# Mutating a nanobody against a hemin receptor

The target is a hemin receptor from Burkholderiales, or possibly one domain of it.

Target sequence: MDQQTITLVQDSWAKVIPIAPAAGALFYANLFEADPSLKALFKGDMTQQASKLMQMINAAVAKLDDLDSLVPVLQQLGQRHSTYGVQPAHYDTVGAALLKTIEQGLGPAFTPATKEAWASVYGLIASVMMAETNAKA

Starting nanobody, numbered sequentially along the chain: QVQLAETGGGLVQPGGARTLSCAASESVSFFSALGWYRQAPGKPRELVAEIIVTGRKTYGDSLKGRFTISRDNAANTVNLQMNNLAPEDTALYYCNAKRRGVGLIREYWGQGTQVTVSS

A model of the two together, with the target as the first chain:
């Protein structure tokens, strides 16, 4: 991962962390606006699920210069999502909702360069998670 | 701007072996997939081997287990070990890298390295 991409994501995420509970709620609002059928995939306490999502993003962002250490965790998470019926197309919808959430949280600080950096980081994380989802092929 | 540079091509006798190497301008762990394709003159480009970010490997149907792809994070290369080469393996071999974004996949190609197996 190039250093500019890492810096853009880590600096912007530091601005989102102070509002993480609101960002989590906003993420699910954005996600379900984009695809209401996804609600069936999210069982249990949405506040708890939002907190877990924010913790996972935070851990991944902190380890961008050593993603090899996260691969086993992301693979295991992807396997669990496959058990719930999560499809590869759902990862693209989730990514779009995440980018919109960060845009809403950062406002003018969400530059095109920052958007591209987040898209690349999310794409790599999703690729690791989807690899276990598609392992049956 | 991603750049890929292939090395290791050249003339090889039938039955011989050769290792192709592709150096990337960014960390090879950054790509969702890295691979090798080949193209003989007047024919379509075909998959030879691909390794995804988790280490899972896929090979083209015509290789009969003769080729092995590997990723070397320390050297920042993706390599193709080719064994028991035959004249039908003569082709221009290209390094390929894929980076997944949100809703799209970006694809990058090297310039290619020629492998020629004498008849």
């Amino acid at each position: 991962m190039d250093q500019q991409t890492i810096t853009l994501v880590q600096d912007s995420w530091a601005k989102v962390i102070p509002i993480a509970p609101a960002a989590g709620a906003l993420f699910y609002a954005n996600l379900f606006e984009a695809d209401p059928s996804l609600k069936a995939l999210f069982k249990g306490d949405m506040t708890q699920q939002a907190s877990k999502l924010m913790q996972m993003i935070n851990a991944a962002v902190a380890k961008l210069d050593d993603l090899d250490s996260l691969v086993p965790v992301l693979q295991q998470l992807g396997q669990r999502h496959s058990t719930y019926g999560v499809q590869p197309a759902h990862y693209d919808t989730v990514g779009a909702a995440l980018l919109k959430t960060i845009e809403q949280g950062l406002g003018p600080a969400f530059t095109p360069a920052t958007k591209e950096a987040w898209a690349s980081v999310y794409g790599l994380i999703a690729s690791v998670m989807m690899a276990e989802t598609n392992a049956k092929a | 701007q991603v750049q890929l540079a292939e090395t290791g091509g050249g003339l090889v006798q039938p039955g011989g072996a050769r290792t192709l190497s592709c150096a990337a301008s960014e960390s090879v762990s950054f790509f969702s997939a890295l691979g090798w394709y080949r193209q003989a003159p007047g024919k379509p480009r075909e998959l030879v081997a691909e390794i995804i970010v988790t280490g899972r490997k896929t090979y083209g149907d015509s290789l009969k287990g003769r080729f092995t792809i590997s990723r070397d994070n320390a050297a920042n290369t993706v390599n193709l070990q080719m064994n028991n080469l035959a004249p039908e393996d003569t082709a221009l071999y290209y390094c390929n890298a894929k980076r997944r974004g949100v809703g799209l996949i970006r694809e990058y190609w090297g310039q290619g390295t020629q492998v020629t197996v004498s008849s």

Every structure here, and every verdict on whether a mutation helps or harms binding, is computed rather than measured.

## CDR3 and its neighbouring loops

What happens when the nanobody takes S29->G in CDR1 and R100->N in CDR3? The mutant comes out behind the starting design in the prediction. R100 forms a salt bridge with the target's D92 and lies against its G123 and M130, while S29 only grazes target L124. Asparagine is shorter than arginine and uncharged, which could explain the loss, but the model cannot place this mutant reliably and neither mutation is tested alone.

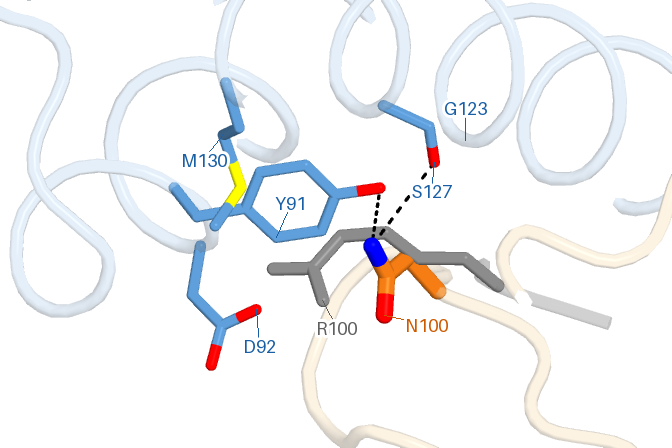
R100->N near target Y91, D92, G123, S127 and M130, with the old side chain in gray, the new one in orange and target residues in blue. Dashes in these pictures mark polar contacts in a single prediction; the text goes by what most predictions agree on, which may be fewer bonds.

How does R100->S fare alongside F31->W in CDR1? The modelled interaction gets weaker. Serine cannot match arginine's reach or charge, and tryptophan adds bulk where F31 just brushes target L124. With no dependable structure for the mutant, either could be responsible.

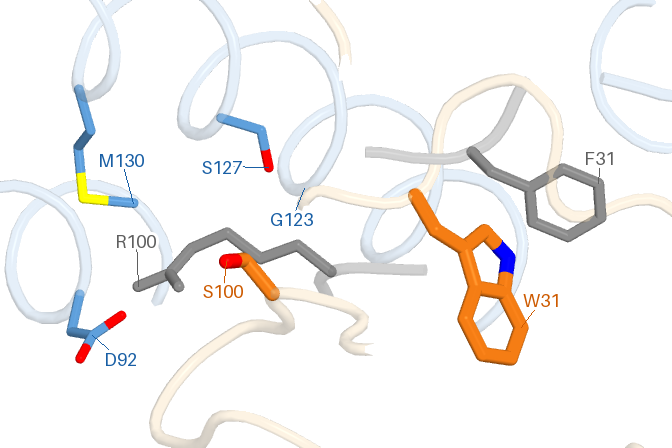
R100->S and F31->W, with target D92, G123, S127 and M130.

What does G103->L do on its own? By the model, it makes the nanobody less likely to bind. G103 hydrogen-bonds to target D92 through its backbone. Leucine's contacts are uncertain, but a side chain here may crowd that close approach or disfavor a bend that glycine adopts easily.

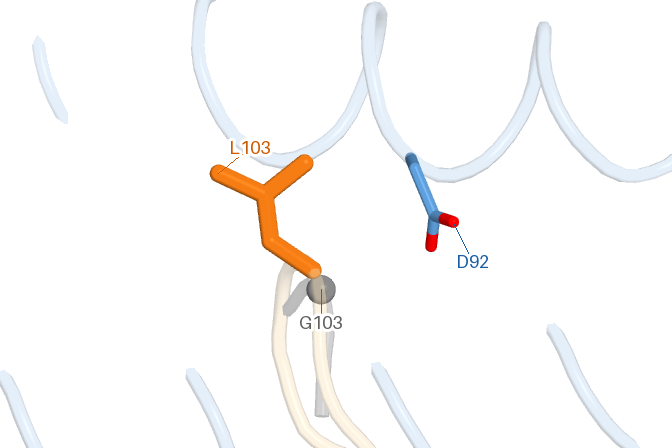
G103->L beside target D92.

What about V102->L together with G103->D? This pair falls behind in the prediction. V102 nestles among target G95, A96, L99 and A119, where leucine may be too large, and an aspartate at 103 would bring negative charge close to target D92. Both ideas are inferences, since the model settles on no clear arrangement.

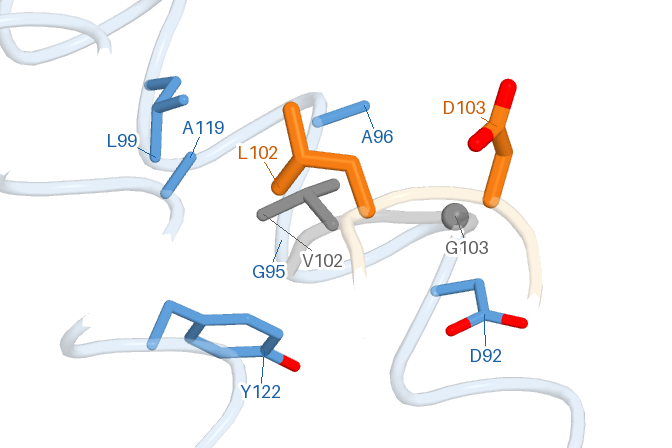
V102->L and G103->D, with target D92, G95, A96, L99, A119 and Y122.

Does R100->H, combined with R56->S in CDR2, change the picture? Predicted binding weakens. R56 rests on target A135, a contact serine might not reach, and histidine is a short, mostly neutral substitute in R100's salt bridge. The mutant's position is too uncertain to show which matters more.

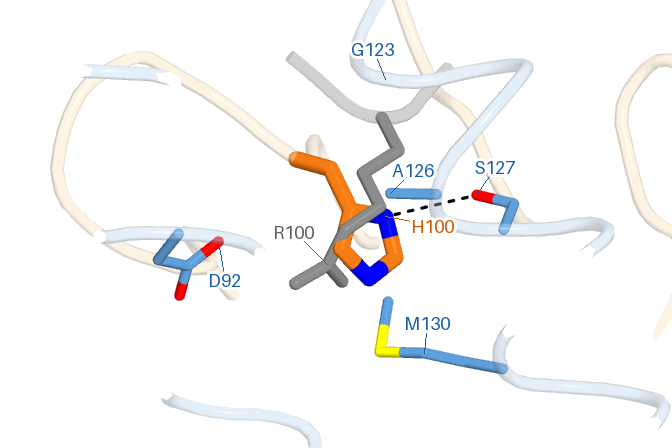
R100->H, with target D92, G123, A126, S127 and M130.

And if R100->S is paired with R106->K? The model rates this mutant less likely to bind, and gives it no trustworthy placement. Lysine could in principle preserve R106's salt bridge with target E116, so suspicion falls on the serine. Every mutant lacking R100 has trailed the starting design, which remains the best design so far.

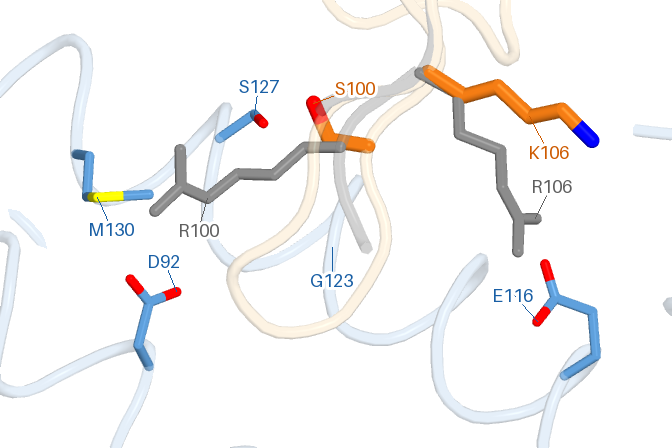
R100->S and R106->K laid onto the earlier design's pose, with target D92, E116, G123, S127 and M130.

What comes of G101->M in the same loop? The modelled interaction gets much stronger. Glycine only skims target D92, A119 and G123, whereas methionine lies against A119 and S120 on a target helix. The nanobody's V102 also gains a contact with target Y122. A flexible, nonpolar side chain plausibly fills the space above those small helix residues, and as the only mutation it earns the credit. This becomes the best design so far.

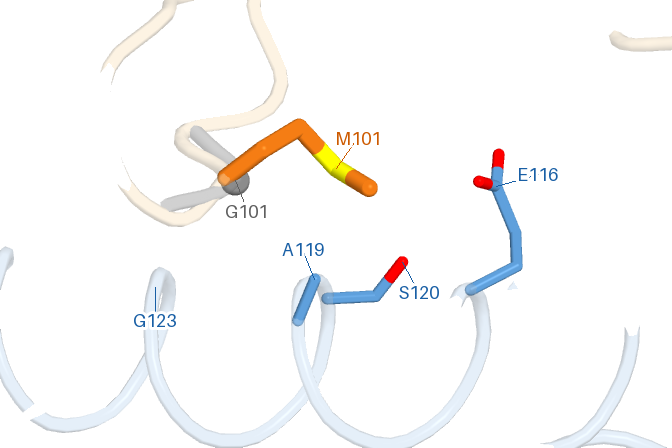
G101->M, with target E116, A119, S120 and G123.

## The CDR1 and CDR2 side

With M101 in place, what do S29->G and T54->V do? They come out ahead in the prediction, and both are carried forward. In CDR2, valine keeps threonine's contacts with target Q75 and V128 and restores one with A131 that the starting design had. It has threonine's shape with a methyl in place of the hydroxyl, which may suit this largely nonpolar patch. Position 29 stays at the fringe of target L67 and L124, while the nanobody's S32 gains a hydrogen bond to target S127. Either mutation could be behind the gain.

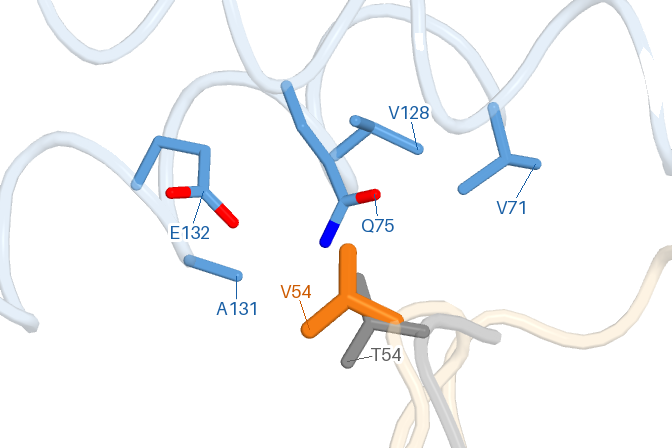
T54->V, with target V71, Q75, V128, A131 and E132.

How do two conservative swaps, F30->Y and R106->K, play out? The mutant is more likely to bind, by the model, and becomes the best design so far. By now F30 sits against target M1, L67 and L124. Tyrosine keeps these contacts and adds a hydrogen bond to the backbone of target L64, while K106 maintains the salt bridge with target E116. The new bond is an appealing explanation, though the pairing leaves it unproven.

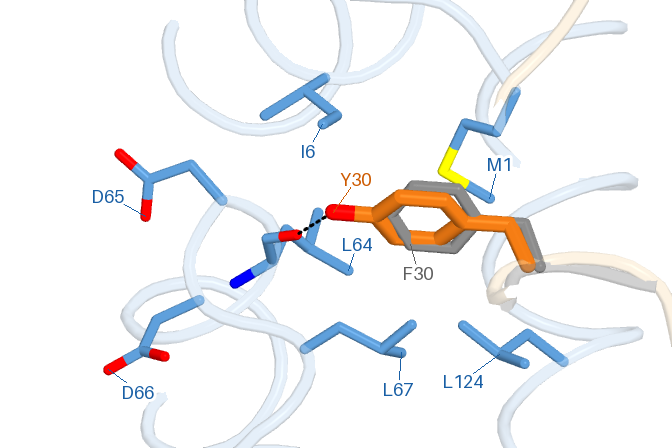
F30->Y, with target M1, I6, L64, D65, D66, L67 and L124.

What if CDR1 moves a negative charge, through E26->M and S32->D? The mutant lands far behind in the prediction, with no reliable bound structure. E26 sits near the like-charged target D2, but it also hydrogen-bonds to the backbone of target M1, so removing it may have a cost. At 32, aspartate would put a charge where serine's small hydroxyl bonds to target S127, and charges are expensive to bury.

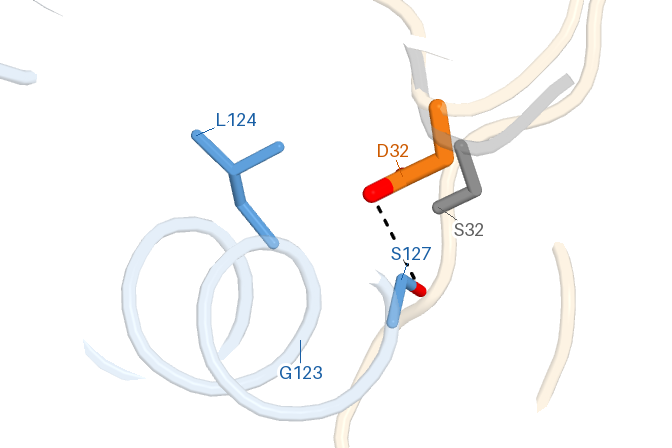
S32->D, with target G123, L124 and S127.

What is the effect of Y30->W with M101->Y? The modelled interaction becomes much weaker. Tryptophan keeps tyrosine's nonpolar partners and touches target L64, but loses the hydrogen bond to its backbone. Y101 still meets target A119 and S120 while giving up the contact M101 now has with target E116. The hydrogen bonds from the nanobody's E26 and S32 vanish too, suggesting that the added bulk shifts CDR1.

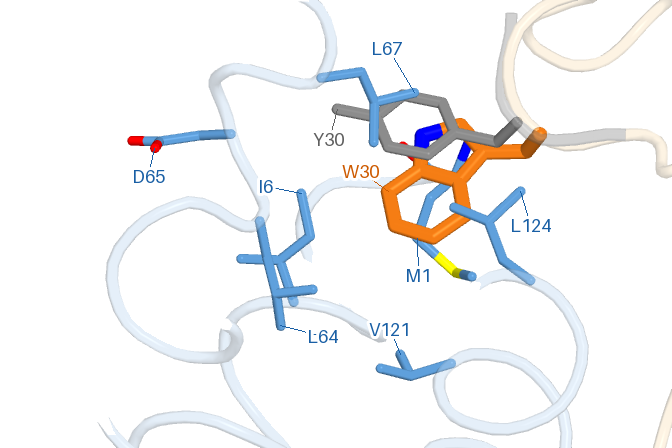
Y30->W, with target M1, I6, L64, D65, L67, V121 and L124.

Where do G29->S and V53->F leave the design? It is much less likely to bind, by the model. V53 lies against target S127 and V128, whereas phenylalanine meets L124 and V128. The nanobody's R100 picks up a contact with target S127, but E26, Y30 and S32 all lose their hydrogen bonds. S29 hardly reaches target M1 and was present in earlier designs, so the large ring is the likelier cause, although losing glycine may contribute.

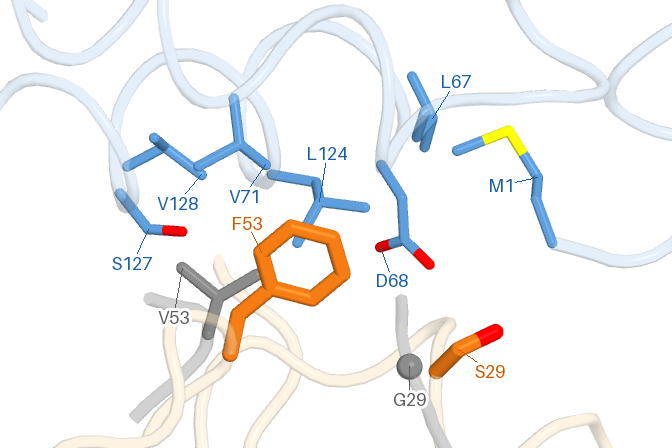
V53->F and G29->S, with target M1, L67, D68, V71, L124, S127 and V128.

## Single positions in CDR3 and CDR1

What does R100->F do alone? Predicted binding drops sharply. In the best design so far, R100 no longer shows its salt bridge with target D92, yet it still lies along target G123 and M130. The model cannot place the phenylalanine mutant with confidence. Arginine's value may therefore extend beyond one charge pair, perhaps to a long, flexible shape that a rigid ring cannot copy.

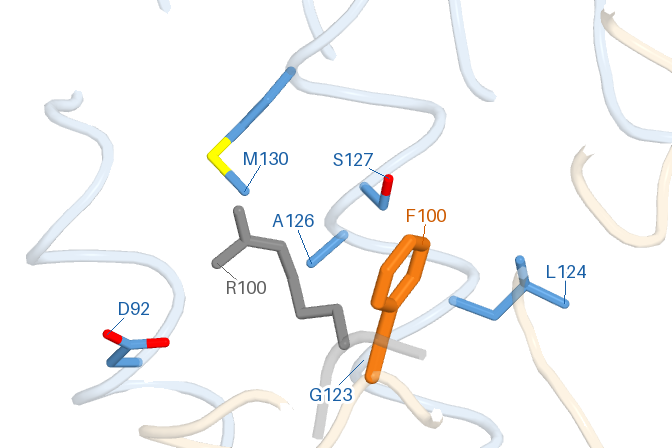
R100->F, with target D92, G123, L124, A126, S127 and M130.

How does the interface respond to Y30->E? The mutant comes out far behind in the prediction. Glutamate still touches target M1 and bonds to the backbone of target D2, but it approaches D2's negative charge and gives up target L64, L67 and L124. The nanobody's E26 and S32 lose their hydrogen bonds, although V53 gains a contact with target L124. This leucine-rich patch appears to prefer a ring to a carboxylate.

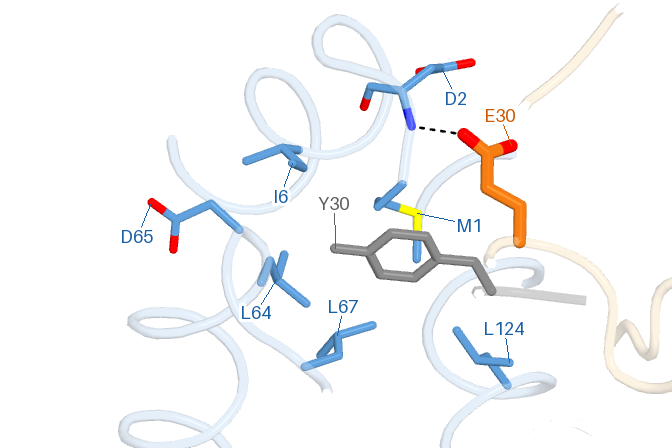
Y30->E, with target M1, D2, I6, L64, D65, L67 and L124.

What about G103->P in CDR3? The modelled interaction weakens. Proline has no backbone NH to donate, and the hydrogen bond to target D92 gives way to a glancing contact. Next door, V102 loses target L99 and A119. Leucine and aspartate mutants also trailed here, which suggests that glycine's small size or flexibility matters as well.

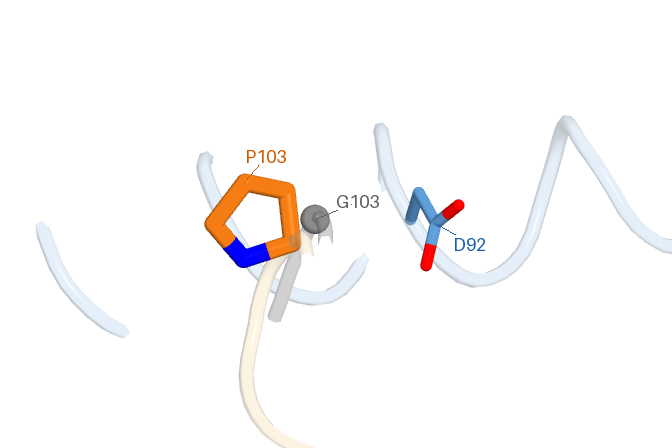
G103->P beside target D92.

## The whole interface

The best design overall carries S29->G, F30->Y, T54->V, G101->M and R106->K. It comes out far ahead of the start in the prediction, with a confidently modelled interface.

Final sequence: QVQLAETGGGLVQPGGARTLSCAASESVGYFSALGWYRQAPGKPRELVAEIIVVGRKTYGDSLKGRFTISRDNAANTVNLQMNNLAPEDTALYYCNAKRRMVGLIKEYWGQGTQVTVSS

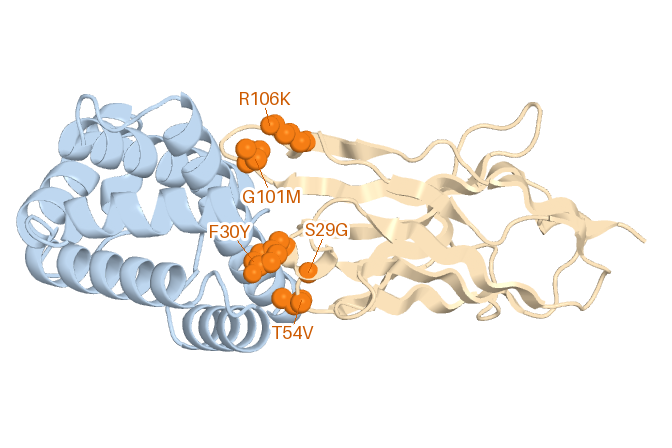
The final complex, with the target in pale blue, the nanobody in pale orange and side chains that differ from the start as orange spheres.

In CDR3, the predictions favor arginine at 100 against target G123 and M130, and methionine at 101 over target A119 and S120, the clearest single gain. They also favor keeping a compact valine at 102, glycine at 103 for its backbone bond to target D92, and a positive charge at 106 facing target E116.

In CDR1, the preference is for tyrosine at 30, covering target M1, L67 and L124 while bonding to the L64 backbone, with E26 and S32 supplying further hydrogen bonds. In CDR2, it is for small nonpolar residues at 53 and 54 around target V128. Positions 26, 32, 53, 54, 102 and 106 were changed only in pairs, so those preferences are less certain.

The predictions argue against replacing R100 or G103, introducing acidic side chains near target D2, D92 or S127, and adding bulky rings where they may disturb CDR1's hydrogen bonds.